User: The target is flavodoxin from Lachnospiraceae.

Target sequence: MTQAVSLAASSTHTGESSSLVVYFSCTGNTEAAARRIQELAGADIIEIEAADPYPSSYSDTLSRAERELDQDARPAVITTIDDVAQYDVVYVGYPIWFGYAPRPVLTFLEAYDWSGKTVVPFCTSGGSGISASLGEIRESCPGSDVAEGRRVNDTGSIEPWLRSLCLIS

Starting binder sequence: MDILLLLRKILEEIKHSNRVVVIVDGQIFEVELDGEGRVIIYVNEKQKRQVVFNADLINLPFYTIENEDGTYFIVINKSDIEKFLQ

Predicted starting complex, target first:
């Protein structure tokens, strides 16, 4: 056993974040919440981007989103992470679409192994809650500890929420 | 469904009556303005899915009430609609 090797390994593990925020956002509301979480947690942050961007028209977005949900589709995403092993906590942010997460969120989650990690969903919406979406998040993150999550439309509410989860000091 | 057109038509029509009918994209919406400034949109299941999706997408505050006959009310404060459309 070498105590010097242990100390060297400990001393070289600085400046790297142990938490990650990933989010999908069409209108910017989820992005604002994601950036507040990033700030509070000192997290890395990545936007989930569909390979085929959603249209600017609300009607066209609705039609596509409905089709993707009905087909349980996995639309391609261009967002990648080199190595998820460094993260102990991942925050997953999305708007609520038809009671669920947009399909690209599931595409992204299913591309990586989140087992042994804490997954913290958060959402934005006009009025729909997060609870219906949690089942699919859990299915896409097998072996992880998926928190109940929270609707976080008011970014001022995020700090006390994260403290209540003991995720920040 | 064109949520902006729906909201604009609702605001214009409720200036003249507390109970109005609005047509958007070939769909008929019965709408009521109550005495507390709440806009109540009467919807079936399909219309509910569309209106709720759009309200969530644009972050417009709402809630829903399920009626005994399987239809729904979607309730939105008039002031929130006005604020959104400014």
């Amino acid at each position: 056993m070498t105590q010097a090797v242990s100390l060297a390994a400990s001393s070289t593990h600085t400046g790297e974040s142990s938490s990650l925020v990933v989010y999908f956002s069409c209108t910017g509301n989820t992005e604002a919440a994601a950036r507040r979480i990033q700030e509070l947690a000192g997290a890395d942050i990545i936007e989930i981007e569909a390979a085929d961007p959603y249209p600017s028209s609300y009607s066209d977005t609705l039609s596509r989103a409905e089709r993707e949900l009905d087909q349980d589709a996995r639309p391609a995403v261009i967002t990648t992470i080199d190595d998820v092993a460094q993260y102990d906590v991942v925050y997953v942010g999305y708007p609520i679409w038809f009671g669920y997460a947009p399909r690209p969120v599931l595409t992204f989650l299913e591309a990586y192994d989140w087992s042994g990690k804490t997954v913290v969903p958060f959402c934005t919406s006009g009025g729909s809650g997060i609870s219906a979406s949690l089942g699919e998040i859990r299915e896409s993150c097998p072996g992880s500890d998926v928190a109940e999550g929270r609707r976080v439309n008011d970014t001022g509410s995020i700090e006390p929420w994260l403290r209540s989860l003991c995720l920040i000091s | 469904m064109d949520i902006l057109l729906l909201l604009r038509k609702i605001l214009e029509e409720i200036k003249h009556s507390n109970r109005v009918v609005v047509i958007v994209d070939g769909q008929i919406f019965e709408v009521e303005l109550d005495g507390e400034g709440r806009v109540i949109i009467y919807v079936n299941e399909k219309q509910k899915r569309q209106v709720v999706f759009n309200a969530d997408l644009i972050n417009l505050p709402f809630y829903t009430i399920e009626n005994e006959d399987g239809t729904y009310f979607i309730v939105i404060n008039k002031s929130d609609i006005e604020k959104f459309l400014q």

Expert: All structures and effects described here are computed, with predictions judged at the binding interface rather than measured.

User: The first round is p.Pro61Thr, at a binder loop proline that only grazes target Gly126. What is the predicted consequence for binding?

Expert: Predicted binding becomes weaker, so the starting design remains the current lead. Threonine grazes Gly126 too, leaving the contacts uninformative. Proline's rigidity may help hold the loop in shape.

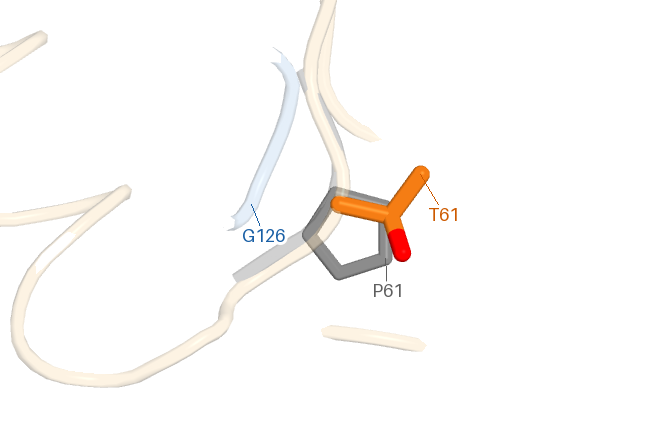
Binder edit p.Pro61Thr beside target Gly126, with the old side chain gray, the new one orange and target residues blue. Each close-up shows one of several predicted models, with close polar atoms joined by dashes; only those that persist from model to model count as bonds in the text.

User: Binder Asp56, in the second helix, hydrogen-bonds to the backbone of target Gly126, Gly127 and Ser128 and to Ser128's side chain, and rests against Ser125 and Ser128. Is it true that p.Asp56Leu would impair modelled recognition?

Expert: True, modelled recognition is severely impaired, and the edit is dropped. The variant has no reliably predicted pose. Leucine's side chain cannot accept hydrogen bonds, so it probably removes an anchor to this target loop.

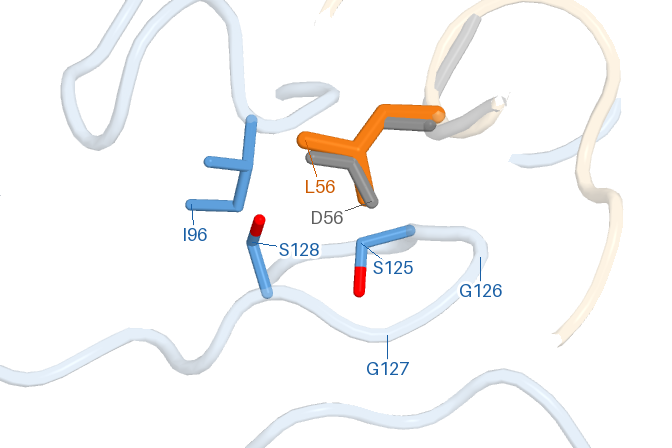
Edit p.Asp56Leu, laid onto the earlier design's pose, with target Ile96 and Ser125 through Ser128.

User: Binder Lys46, in the same helix, has no consistent target contact. Does p.Lys46Arg weaken or strengthen the predicted grip?

Expert: It strengthens the predicted grip, and this variant becomes the current lead. Arg46 forms a salt bridge with target Glu66. Its longer reach and broad charged tip probably engage that carboxylate more readily than lysine does.

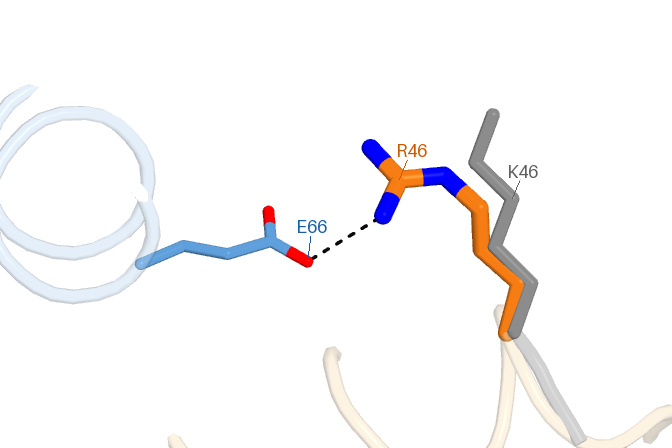
Edit p.Lys46Arg with target Glu66.

User: With Arg46 in place, binder Asp56 still touches target Ser125 and hydrogen-bonds to Gly126 through Ser128. Does p.Asp56Leu make this version stickier in the model?

Expert: No, it is predicted to be far less sticky, and Asp56 stays. Again no dependable pose emerges. The added salt bridge apparently cannot compensate for losing those hydrogen bonds.

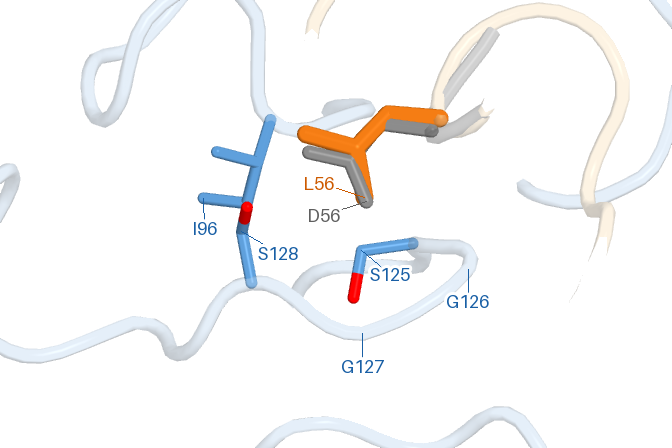
Edit p.Asp56Leu in the Arg46 binder, overlaid on the earlier design's pose, with target Ile96 and Ser125 through Ser128.

User: How does computed binding shift, if at all, with p.Arg46Val, which replaces the binder arginine paired with target Glu66?

Expert: Computed binding shifts downward, so Arg46 is retained. Short, uncharged valine makes no lasting target contact, supporting the idea that this position needs both reach and positive charge.

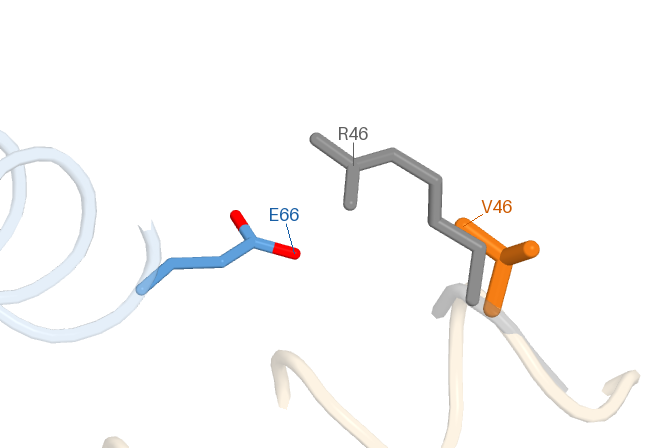
Edit p.Arg46Val with target Glu66.

User: Binder Glu32, in the second strand, has no regular contact with the target. Would swapping the current lead for its p.Glu32Ala variant improve our hit?

Expert: Yes, it is a predicted improvement, and the current lead now carries Ala32 and Arg46. Alanine makes no regular contact either, so the interface doesn't explain the gain. An effect on the binder's fold or overall charge is possible.

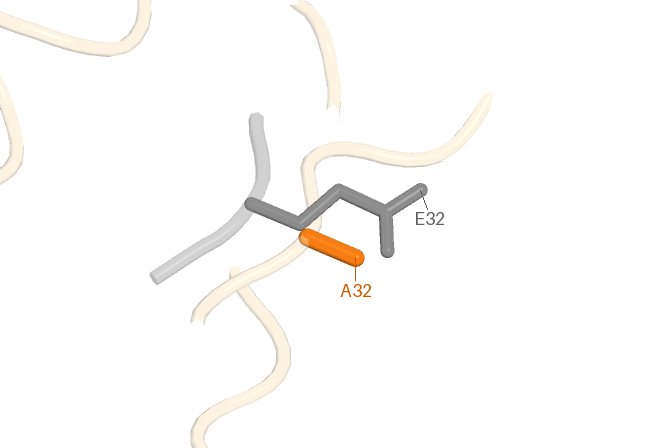
Edit p.Glu32Ala, with no target residue near enough to be drawn.

User: Binder Gln50, in the second helix, lies against target Leu62. What does p.Gln50Leu do to predicted binding?

Expert: Predicted binding weakens, and Gln50 stays. Leucine also lies against Leu62, so the contacts offer no clear cause. The site may be partly exposed to water, suiting an unbranched stem with a polar tip.

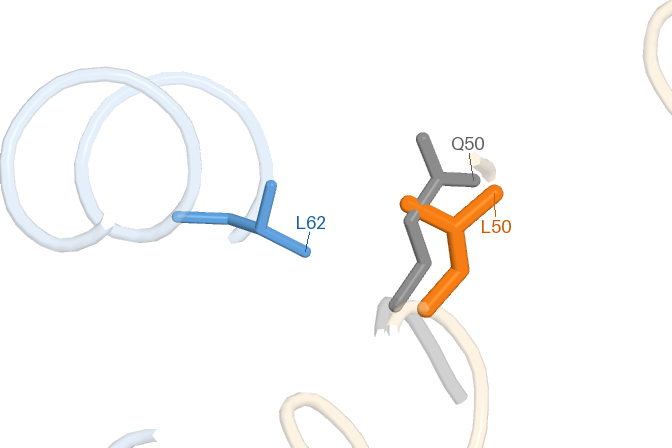
Edit p.Gln50Leu with target Leu62.

User: Binder Leu57, in that helix, nestles against target Thr27, Tyr58, Thr61 and Trp97, and its backbone hydrogen-bonds to Thr27. The claim is that p.Leu57Gln would impair modelled recognition. True?

Expert: True, modelled recognition suffers greatly, so leucine is kept. Glutamine preserves the Thr27 contacts and hydrogen-bonds to Trp97, while binder Asp56 settles against target Ser128. But packing with Tyr58, Thr61 and Trp97 disappears. This partly aromatic pocket seems to need hydrophobic filling more than another hydrogen bond.

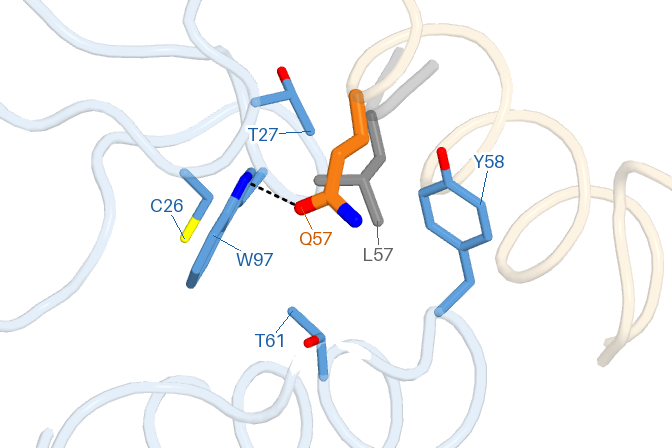
Edit p.Leu57Gln with target Cys26, Thr27, Tyr58, Thr61 and Trp97.

User: Binder Phe62, in a loop, lies across target Gly126 and Gly127. Is the predicted grip weaker or stronger with p.Phe62Tyr?

Expert: The predicted grip is weaker, and the current lead stands. Tyrosine keeps both glycine contacts, adds a backbone-to-backbone hydrogen bond with Gly126, and hydrogen-bonds to the backbone and side chain of target Ser128. The added bonds don't account for a loss, though they may not repay the cost of stripping water from the hydroxyl.

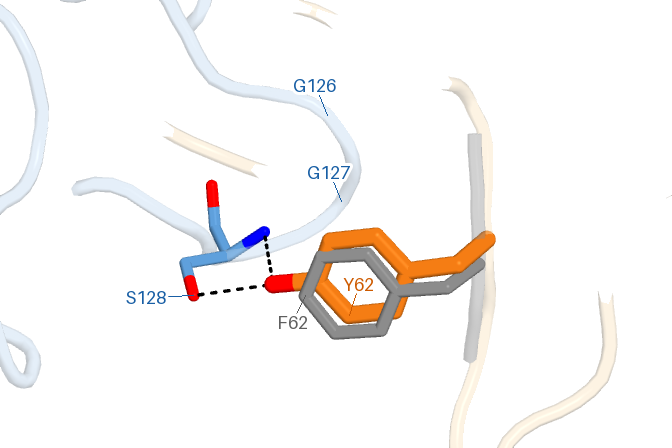
Edit p.Phe62Tyr with target Gly126, Gly127 and Ser128.

User: Back at binder Gln50, which touches target Leu62, is p.Gln50Glu expected to make the binder stickier?

Expert: No, it is expected to be about equally sticky, and the edit isn't carried forward. Glutamate keeps the Leu62 contact. Since it resembles glutamine and leucine fared worse, shape and polarity seem to matter more here than charge.

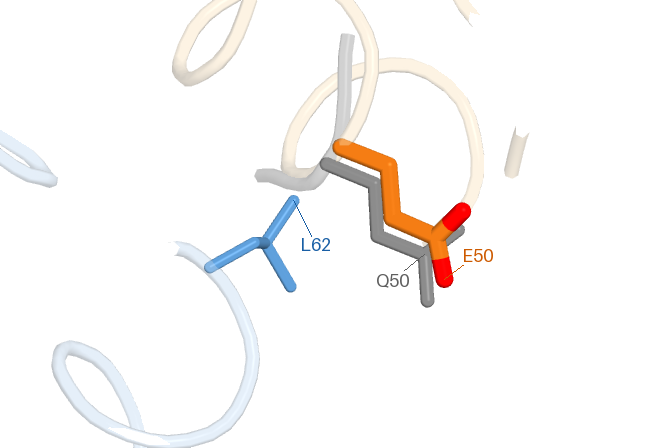
Edit p.Gln50Glu with target Leu62.

User: Binder Arg49, in the second helix, forms salt bridges with target Glu66 and Asp70 and leans on Glu66 and Phe98. Which way, if any, does computed binding shift with p.Arg49Asn?

Expert: Computed binding shifts down, so Arg49 remains. Asparagine loses the salt bridges and merely brushes Phe98. It is probably too short, and it has no charge to offer this acidic patch.

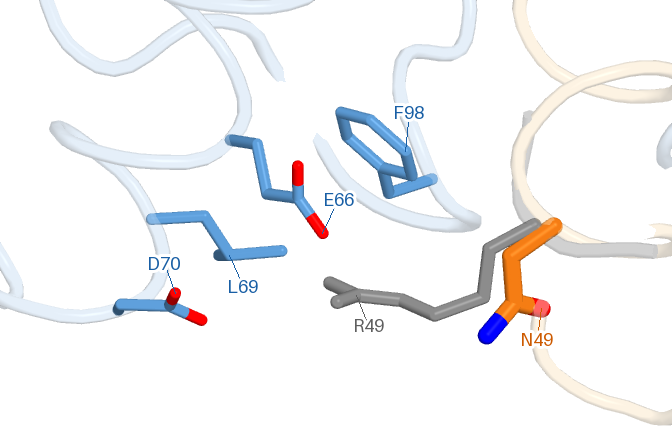
Edit p.Arg49Asn with target Glu66, Leu69, Asp70 and Phe98.

User: Binder Val52, also in that helix, only skims target Ser128. Would the p.Val52Asn variant be an improvement on the current lead?

Expert: No, it is a large predicted setback and is discarded. Asparagine has no stable target contact, but losing so faint a touch hardly explains the drop. Valine may support the binder's own packing, or the helix that positions Asp56.

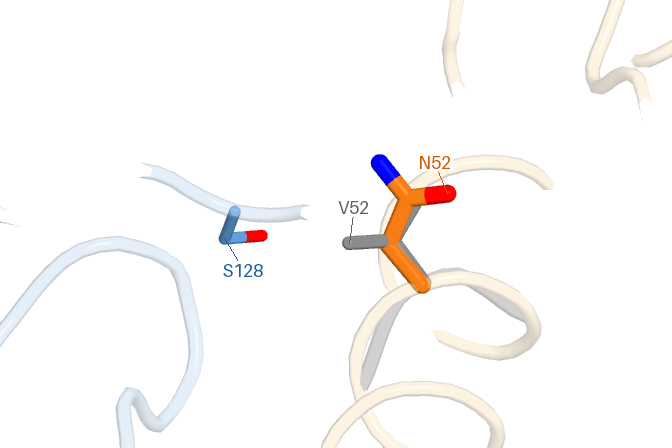
Edit p.Val52Asn with target Ser128.

User: What follows for predicted binding from p.Phe62Thr, which replaces the binder ring covering target Gly126 and Gly127?

Expert: Predicted binding becomes much weaker, and Phe62 stays. Threonine gains a backbone-to-backbone hydrogen bond with Gly126 but loses the packing against both glycines. Glycines leave flat backbone exposed, which a ring can cover. That would explain why tyrosine costs less than threonine.

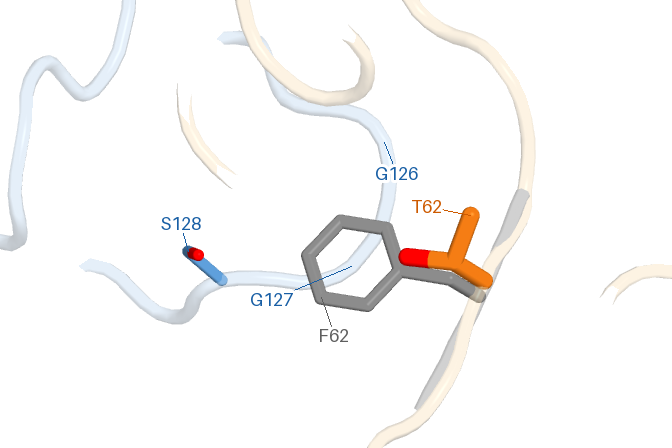
Edit p.Phe62Thr with target Gly126, Gly127 and Ser128.

User: Binder Asp2, in the opening loop, lightly touches target Ser59. True or false: p.Asp2Thr would impair modelled recognition?

Expert: True, modelled recognition is impaired, so the edit is set aside. Threonine touches Ser59 just as lightly, and the contacts don't reveal why. Aspartate may better stabilize the start of the binder's first helix.

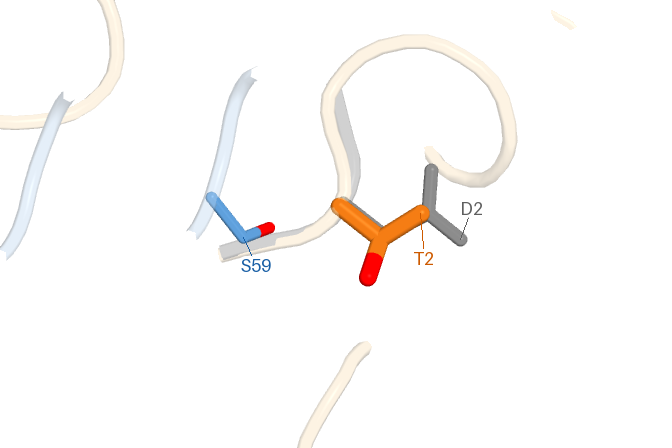
Edit p.Asp2Thr with target Ser59.

User: Binder Asn54, in the second helix, makes only glancing contact with target Tyr58 and Leu62. Does p.Asn54Leu loosen or tighten the predicted grip?

Expert: It tightens the predicted grip, and Leu54 joins Ala32 and Arg46 in the current lead. Leucine fits snugly against both target residues, probably extending the hydrophobic patch beside binder Leu57. It also suits a helix better than asparagine.

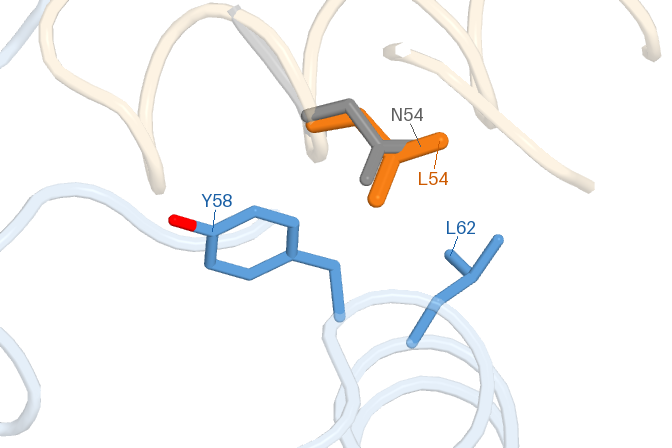
Edit p.Asn54Leu with target Tyr58 and Leu62.

User: Binder Asp56 still touches target Ser125 and hydrogen-bonds to Gly126, Gly127 and Ser128. Does p.Asp56Glu make the binder stickier in the prediction?

Expert: No, it is predicted to be less sticky, so Asp56 is kept. Glutamate retains the contacts with Ser125, Gly126 and Ser128 but loses the Gly127 bond. Binder Leu57 also loses its hydrogen bond to target Thr27 and its packing with Trp97, and binder Asn59 parts from target Asn29. The carboxylate probably preserves an anchor that leucine cannot, while the extra length nudges its neighbors out of place.

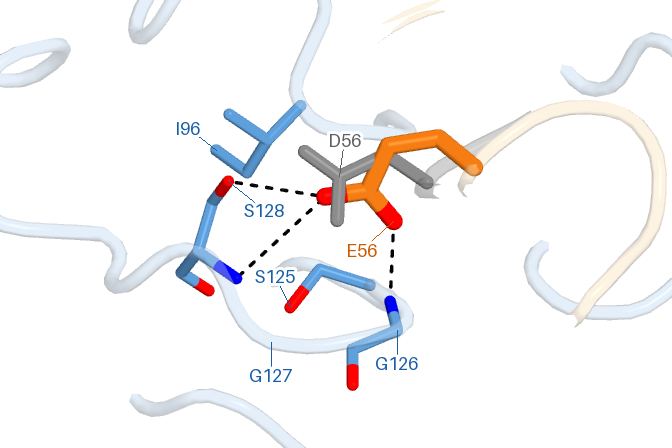
Edit p.Asp56Glu with target Ile96 and Ser125 through Ser128.

User: Which design comes out best overall?

Expert: The one carrying p.Glu32Ala + p.Lys46Arg + p.Asn54Leu. Its predicted binding is far better than the starting design's, and its interface is modelled with confidence.

Final binder sequence: MDILLLLRKILEEIKHSNRVVVIVDGQIFEVALDGEGRVIIYVNERQKRQVVFLADLINLPFYTIENEDGTYFIVINKSDIEKFLQ

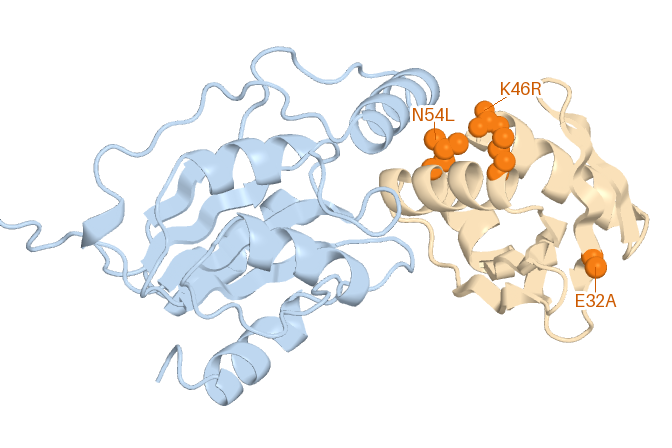
The whole final complex, with the target pale blue, the binder pale orange and side chains that differ from the start shown as orange spheres.

User: What does this target want from a binder?

Expert: The predictions favor a helix offering three kinds of chemistry. The first is a short carboxylate, binder Asp56, for the target's Gly126 to Ser128 loop, with the plain ring of binder Phe62 over the glycines.

The second is hydrophobic packing: binder Leu54 against target Tyr58 and Leu62, and binder Leu57 among target Thr27, Tyr58, Thr61 and Trp97. Binder Phe53 also contacts target Thr61, Leu62, Ala65, Trp97 and Phe98, though no round tests it.

The third is long, positive side chains near target Glu66 and Asp70. Binder Arg49 bridges both. Arg46 helps when introduced, although its salt bridge is not among the final model's contacts.

Elsewhere in the binder, the predictions favor glutamine or glutamate at 50, and Asp2, Ala32, Val52 and Pro61 despite their faint or absent contacts. They argue against lengthening Asp56 or making it hydrophobic, shortening the arginines, putting leucine at 50, and trading nonpolar side chains at 57 or 62 for extra hydrogen bonds.